A tryptophan stands on a strand at one side of this site on the PadR N-terminal domain-containing transcription regulator from Pyrodictium, with tyrosines, arginines and lysines supplying much of the remaining surface. The 72-residue minibinder meets them mainly through its acidic fourth helix.

Target sequence: MVLSVEKAVDKLLRDLRVGLYSIVVLDLLVRRGSLYGYAIRRYLEEAAPGIAPSESTIYDVLKRLEKLGLLESYWARGPAGTMRKYYRTRPGVEEVLYKLVMQLRQLLGNIICDVGGRDNENG

Starting binder: MTKEKLKEILSKLMKKYKMDYSGAVDFAYPQPKGIKAYEKILKEMEPSEDEKEQINNHLDEEYDNYLKEKKQ

Predicted starting complex, target first:
């Protein structure tokens, strides 16, 4: 079956965003240490308003990263004393993150996309 | 779903301690008595670990909203 152009673009963008959120979350946790889900979501909303992940998306990302062995979690009391589930990177993730980002930069730098210039405005 | 479960917990606190919604949020988040009461009601709901995480994070959001309205 062939997806429509619009549906294919939407699907690929969604897949790209999930991977991007994984990278951003790993980077955040490497830099900040342990954070709980709402704190992570709040940081992302402040850094990139309008493109921050939904609540369900951030929890899916966190669970995926934990299943992959890149994060671990534990329960502890948060800022006001209530229990929260904190996430932190496992040892070695900083190097994984660096290598991943460098490989993605190389991949993206090799892609030539000039759709706007090639659409030719004469119709 | 988990937002509705949080509102159910807060409603029970409102009734038991005779406070309004804002009072219940301020009680459940920062105060030791409120934390214990909140956690007892949450435990009685027998939530999954994922539900517990999400309900507690919704309380964080409600408390932040409470603080914003209090400053206005």
């Amino acid at each position: 079956m062939v997806l429509s152009v619009e549906k294919a673009v939407d699907k690929l963008l969604r897949d790209l965003r999930v991977g991007l959120y994984s990278i951003v979350v790993l980077d955040l946790l490497v830099r900040r240490g342990s954070l709980y889900g709402y704190a992570i979501r709040r940081y992302l909303e402040e850094a990139a308003p309008g493109i921050a992940p939904s609540e369900s998306t951030i929890y899916d990302v966190l669970k995926r990263l934990e299943k992959l062995g890149l994060l671990e979690s534990y329960w502890a009391r948060g800022p006001a004393g209530t229990m929260r589930k904190y996430y932190r990177t496992r040892p070695g993730v900083e190097e994984v993150l660096y290598k991943l980002v460098m490989q993605l930069r190389q991949l993206l730098g090799n892609i030539i996309c000039d759709v706007g210039g090639r659409d030719n405005e004469n119709g | 779903m988990t937002k509705e479960k949080l509102k159910e917990i807060l409603s029970k606190l409102m009734k038991k301690y005779k406070m309004d919604y804002s009072g219940a949020v301020d009680f459940a988040y920062p105060q030791p008595k409120g934390i214990k009461a909140y956690e007892k009601i949450l435990k009685e709901m027998e939530p999954s670990e994922d539900e517990k995480e999400q309900i507690n994070n919704h309380l964080d959001e409600e408390y932040d909203n409470y603080l914003k309205e209090k400053k206005q």

Every structure here is computed, and every verdict on binding comes from a prediction, not a measurement.

The first variant makes the replacement N56L in the binder's fourth helix, where the asparagine hydrogen-bonds to the backbone of target M83 and rests against R84. Engineered into the starting design, it is predicted to loosen binding. No reliable pose emerges, and N56 stays. Leucine may be too greasy for a spot beside polar backbone.

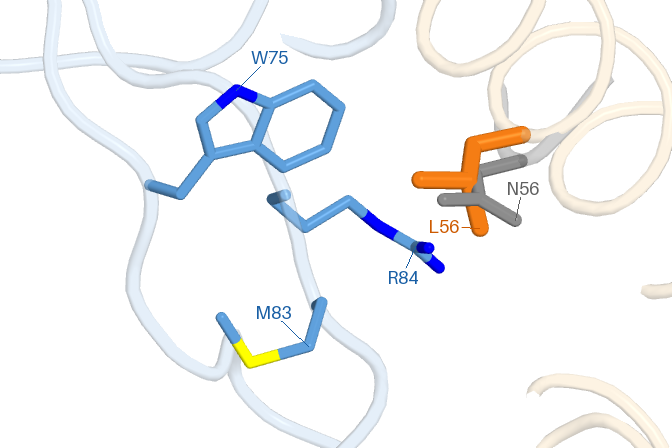
N56L beside target W75, M83 and R84, with the old side chain gray, the new one orange and target residues blue. Dashes in these pictures mark polar contacts in a single prediction; a bond that most other predictions lack is treated as absent in the text.

Binder E53, on the same helix, lies among target Y59, W75, K85 and Y87 and hydrogen-bonds to Y87. E53V is a predicted loss for binding and is dropped. The complex cannot be modelled with confidence, but valine probably lacks both the reach and the polar tip that this pocket favors.

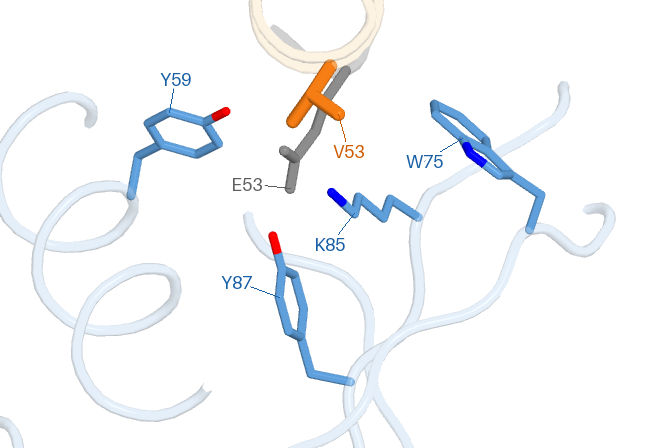
E53V with target Y59, W75, K85 and Y87.

Y29W and I35T together alter the binder's second and third helices, where Y29 touches target A80 and I35 touches G81 and T82. Their predicted affinity trails that of the working design, and neither is kept. With no dependable pose, the cause could be the bulkier ring, the smaller and more polar threonine, or both.

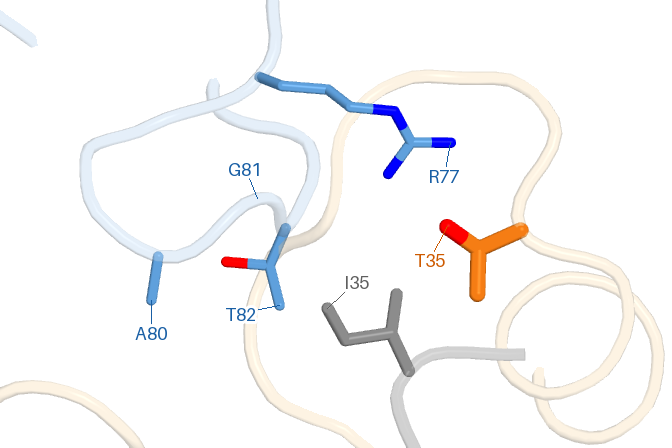
I35T, laid onto the earlier design's pose, with target R77, A80, G81 and T82.

N57D changes a fourth-helix residue that sits against target Y38 and Y59, hydrogen-bonding to Y59 and the Y38 backbone. Computed affinity turns out higher, and D57 enters the working design. Aspartate keeps these contacts, while binder D60 gains a hydrogen bond to target Y36. A negative charge plausibly suits this spot, at the start of a target helix and near R84.

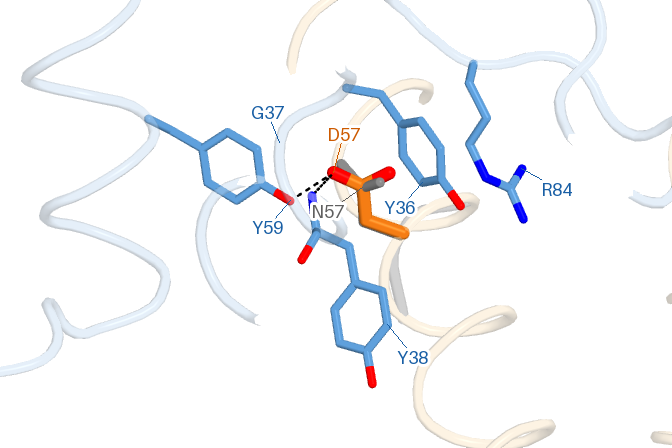
N57D with target Y36, G37, Y38, Y59 and R84.

The next variant pairs E39A, at a third-helix salt bridge to target R77, with Q54R, at a fourth-helix contact with target Y59. Built into the working design, the pair is predicted to preserve binding, and it is not adopted. A39 makes no lasting contact, while R54 still leans on Y59. The bridge appears dispensable, unless the replacements offset each other.

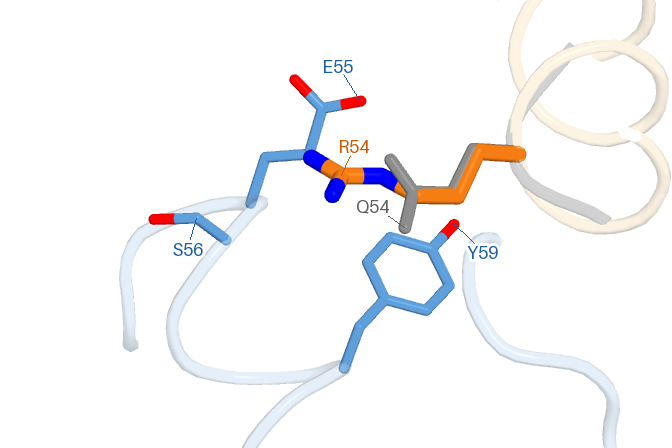
Q54R with target E55, S56 and Y59.

E53Y puts a ring in place of the glutamate bonded to target Y87, and L59Y replaces a fourth-helix binder leucine that only grazes target T82. The pair is a large predicted loss for binding and is discarded. No credible pose remains. Crowding around position 53 is plausible, though the two effects cannot be separated.

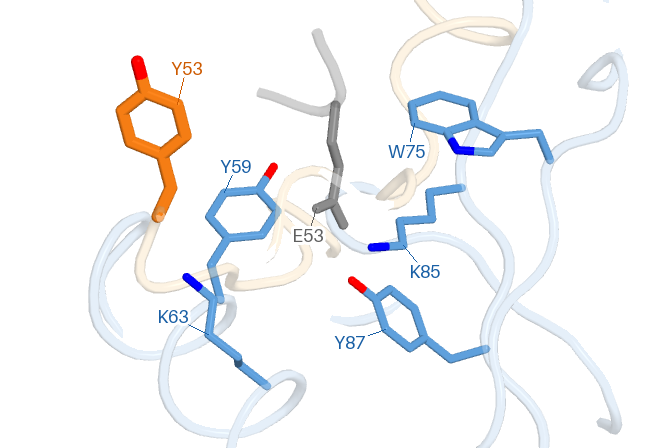
E53Y, laid onto the earlier design's pose, with target Y59, K63, W75, K85 and Y87.

M14Q falls in the binder's first helix, where methionine has no stable contact with the target. The predicted affinity falls far below that of the working design, so M14 stays. The binder's placement becomes uncertain, and interface contacts do not explain why. Methionine may help hold the binder's own fold together.

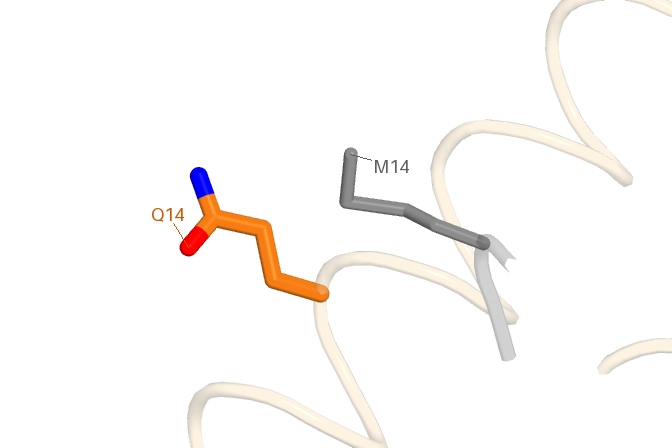
M14Q, laid onto the earlier design's pose, with no target residue close enough to draw.

N56D gives a charge to the binder asparagine beside target M83 and R84. Modelled affinity turns out essentially unchanged, and N56 is retained. Aspartate loses the bond to M83 but keeps the packing and backbone hydrogen bond with R84, while binder E49 gains packing on target W75. Taken with N56L, this suggests that a small polar side chain matters more than the M83 bond itself.

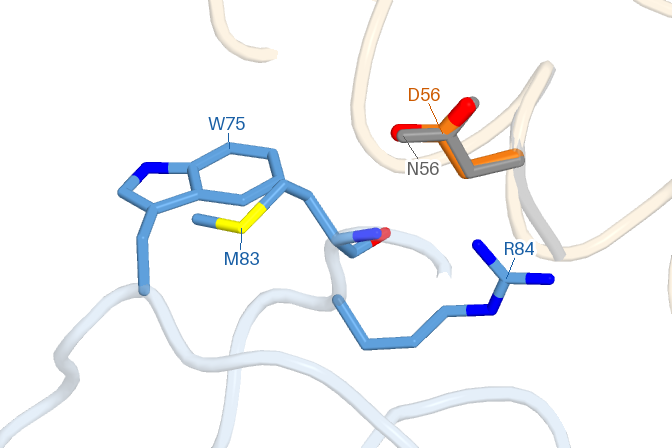
N56D with target W75, M83 and R84.

E53R reverses the binder's charge beside target K85 and Y87. It comes with D64Q, farther along the helix, where aspartate packs against and hydrogen-bonds to target Y38 and forms a salt bridge with R42. Introduced together, they are predicted to loosen binding greatly, and neither is carried forward. There is no trustworthy pose, but repulsion from K85 and loss of the R42 bridge could each contribute.

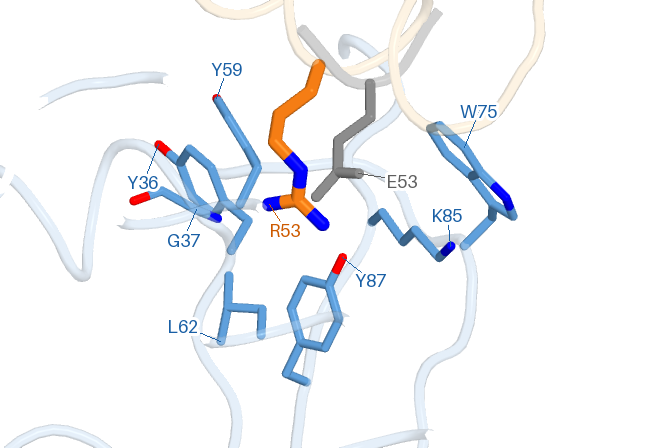
E53R, laid onto the earlier design's pose, with target residues including Y59, W75, K85 and Y87.

E49Y and E61R replace two fourth-helix glutamates. E49 hydrogen-bonds to target W75, while E61 touches target Y38 and pairs with R41, close to the like-charged E55. The combination is a heavy predicted loss for binding and is set aside. The pose is unresolved. Arginine might suit E55 but repel R41, and tyrosine might fail to reproduce the bond to W75.

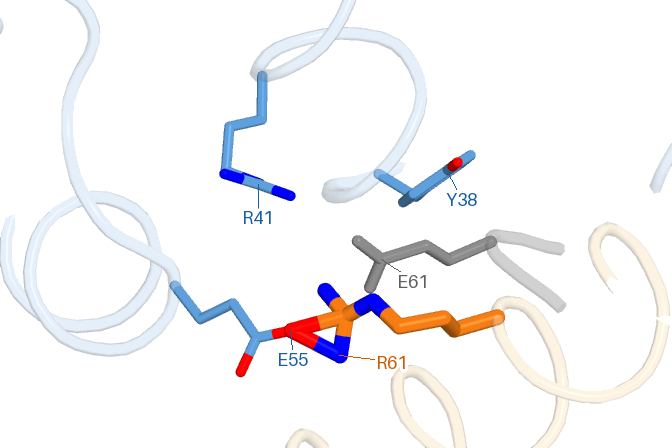
E61R with target Y38, R41 and E55.

D57W brings a large ring to the binder position hydrogen-bonded to target Y59 and the Y38 backbone. Its expected affinity about equals that of the working design, which keeps D57. Tryptophan gives up those bonds and spreads across target G37, Y38, R41, E55, I58 and Y59. Binder D60 loses hold of target Y36, and binder N56 loses its backbone bond to R84. Broader packing seems to repay the lost polar contacts.

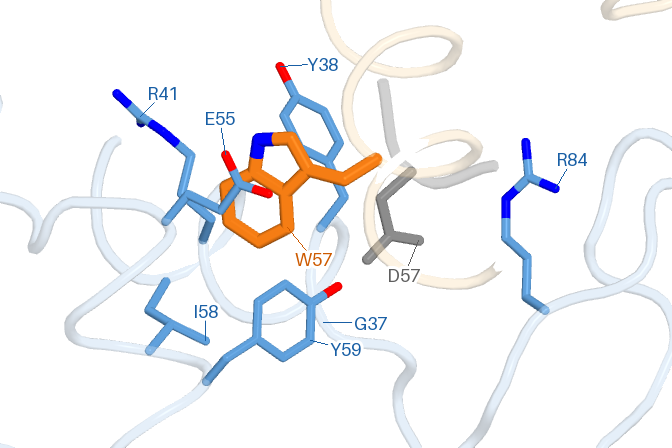
D57W with target G37, Y38, R41, E55, I58, Y59 and R84.

P30F changes a second-helix proline that brushes target A80, and D60E lengthens a fourth-helix acid that contacts target Y36, Y38 and R84. Predicted affinity turns out higher, and both join the working design. F30 still only skims A80. E60 keeps the aspartate's contacts and adds a salt bridge to R42 and packing on R84, which binder N56 relinquishes. The longer reach toward the arginines is an attractive explanation, but neither replacement is tested alone.

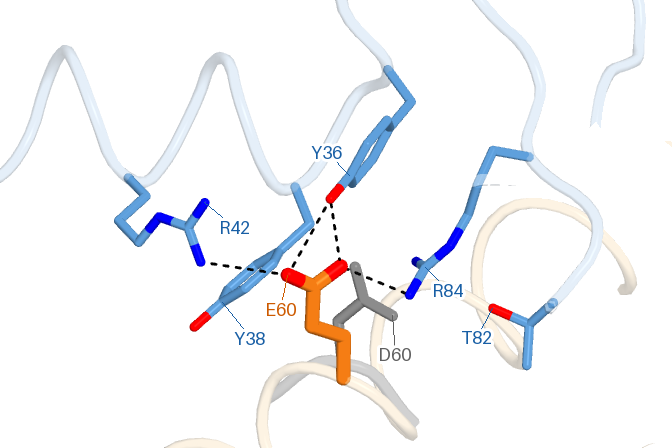
D60E with target Y36, Y38, R42, T82 and R84.

T2K alters a first-helix residue with no regular target contact, alongside D50E at a fourth-helix salt bridge to target K63. Engineered into the working design, they are predicted to tighten binding, and both are kept. K2 finds no steady target partner, E50 only just reaches K63, and packing on target T82 passes from binder I35 to N56. These contacts do not account for the gain.

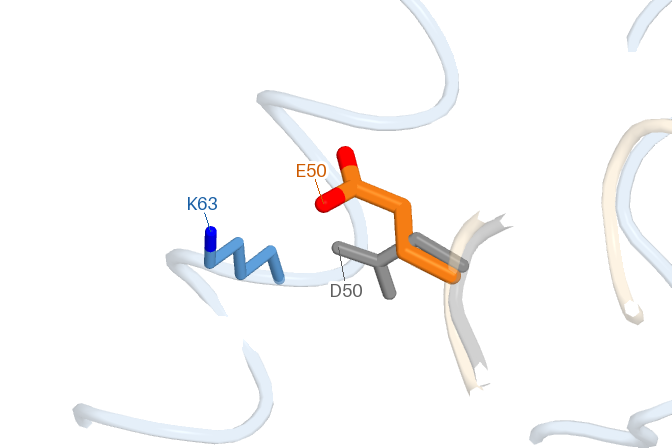
D50E with target K63.

Binder E49 now both hydrogen-bonds to target W75 and lies against it. E49L is a large predicted loss for binding, so the glutamate stays. Leucine scarcely meets the ring, and binder N56 loses its contact with target T82. Although tryptophan is largely hydrophobic, it seems here to favor a partner that can accept a hydrogen bond from its ring NH.

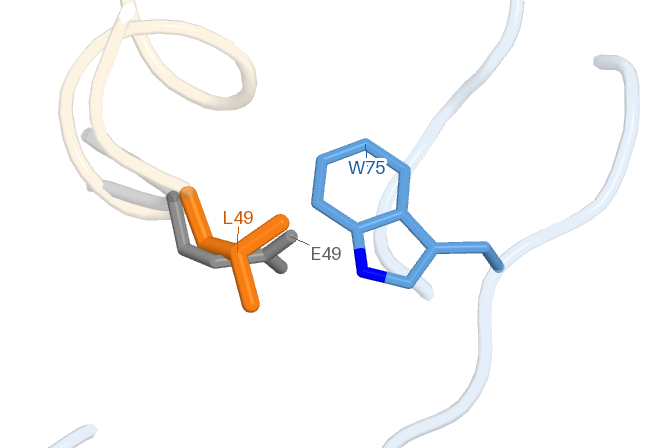
E49L with target W75.

Y29F removes the hydroxyl from the binder tyrosine resting on target A80. The computed affinity trails that of the working design by a wide margin, and Y29 remains. Phenylalanine still touches A80, while binder N56 trades its T82 contact for a backbone bond to target R84. Such small shifts leave the drop unexplained, though the hydroxyl may support the binder's own structure.

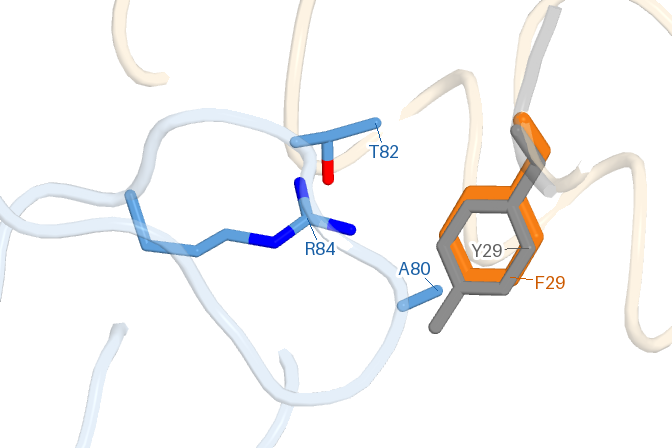
Y29F with target A80, T82 and R84.

H58E and E61Q both sit on the fourth helix. H58 packs against and hydrogen-bonds to target E55, and E61 touches target Y38 and bridges to R41. Predicted affinity turns out far lower, and both are dropped. No convincing pose is found. An acid facing E55 and a neutral amide facing R41 could each weaken the charge match.

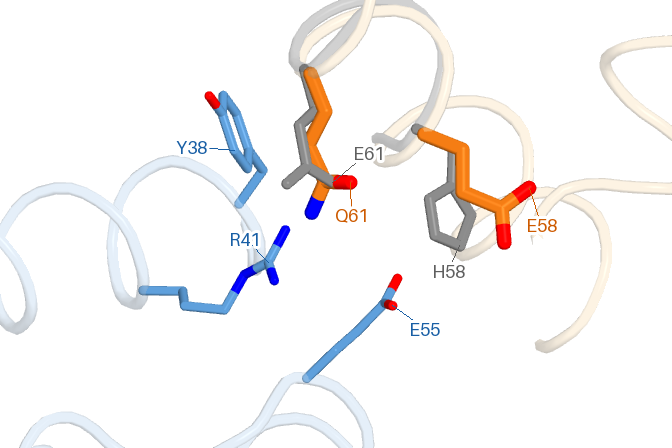
E61Q and H58E, laid onto the earlier design's pose, with target Y38, R41 and E55.

The best design overall carries T2K, P30F, D50E, N57D and D60E. It is predicted to bind far better than the start, with a confidently modelled interface.

Final binder: MKKEKLKEILSKLMKKYKMDYSGAVDFAYFQPKGIKAYEKILKEMEPSEEEKEQINDHLEEEYDNYLKEKKQ

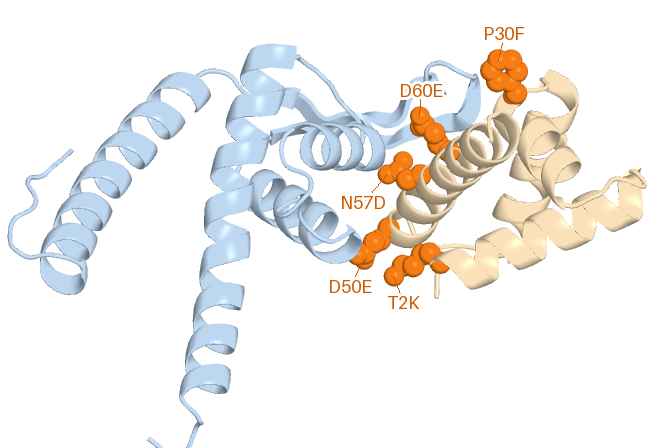
The whole final complex, with the target pale blue, the binder pale orange and side chains that differ from the start as orange spheres.

The predictions favor an acidic fourth helix whose side chains both pack against the target's aromatic rings and hydrogen-bond to them. Binder E49 serves target W75, and E53 reaches Y87. Binder D57 lies between target Y38 and Y59 and, in the final model, also pairs with R84. Binder E60, E61 and D64 gather around target Y38 and engage R41, R42 and R84, while H58 meets the acidic E55. Single replacements support glutamate at binder positions 49 and 53, a small polar residue at 56, and aspartate at 57, where tryptophan does about as well. Support for the residues at 58, 60, 61 and 64 comes only from paired changes.

The predictions argue against aliphatic replacements at 49, 53 and 56 and, less directly, against placing like charges opposite target K85, R41 or E55. Binder positions 39 and 54 look more tolerant. M14 and Y29, including its hydroxyl, are best preserved, since both matter more to predicted binding than their target contacts suggest.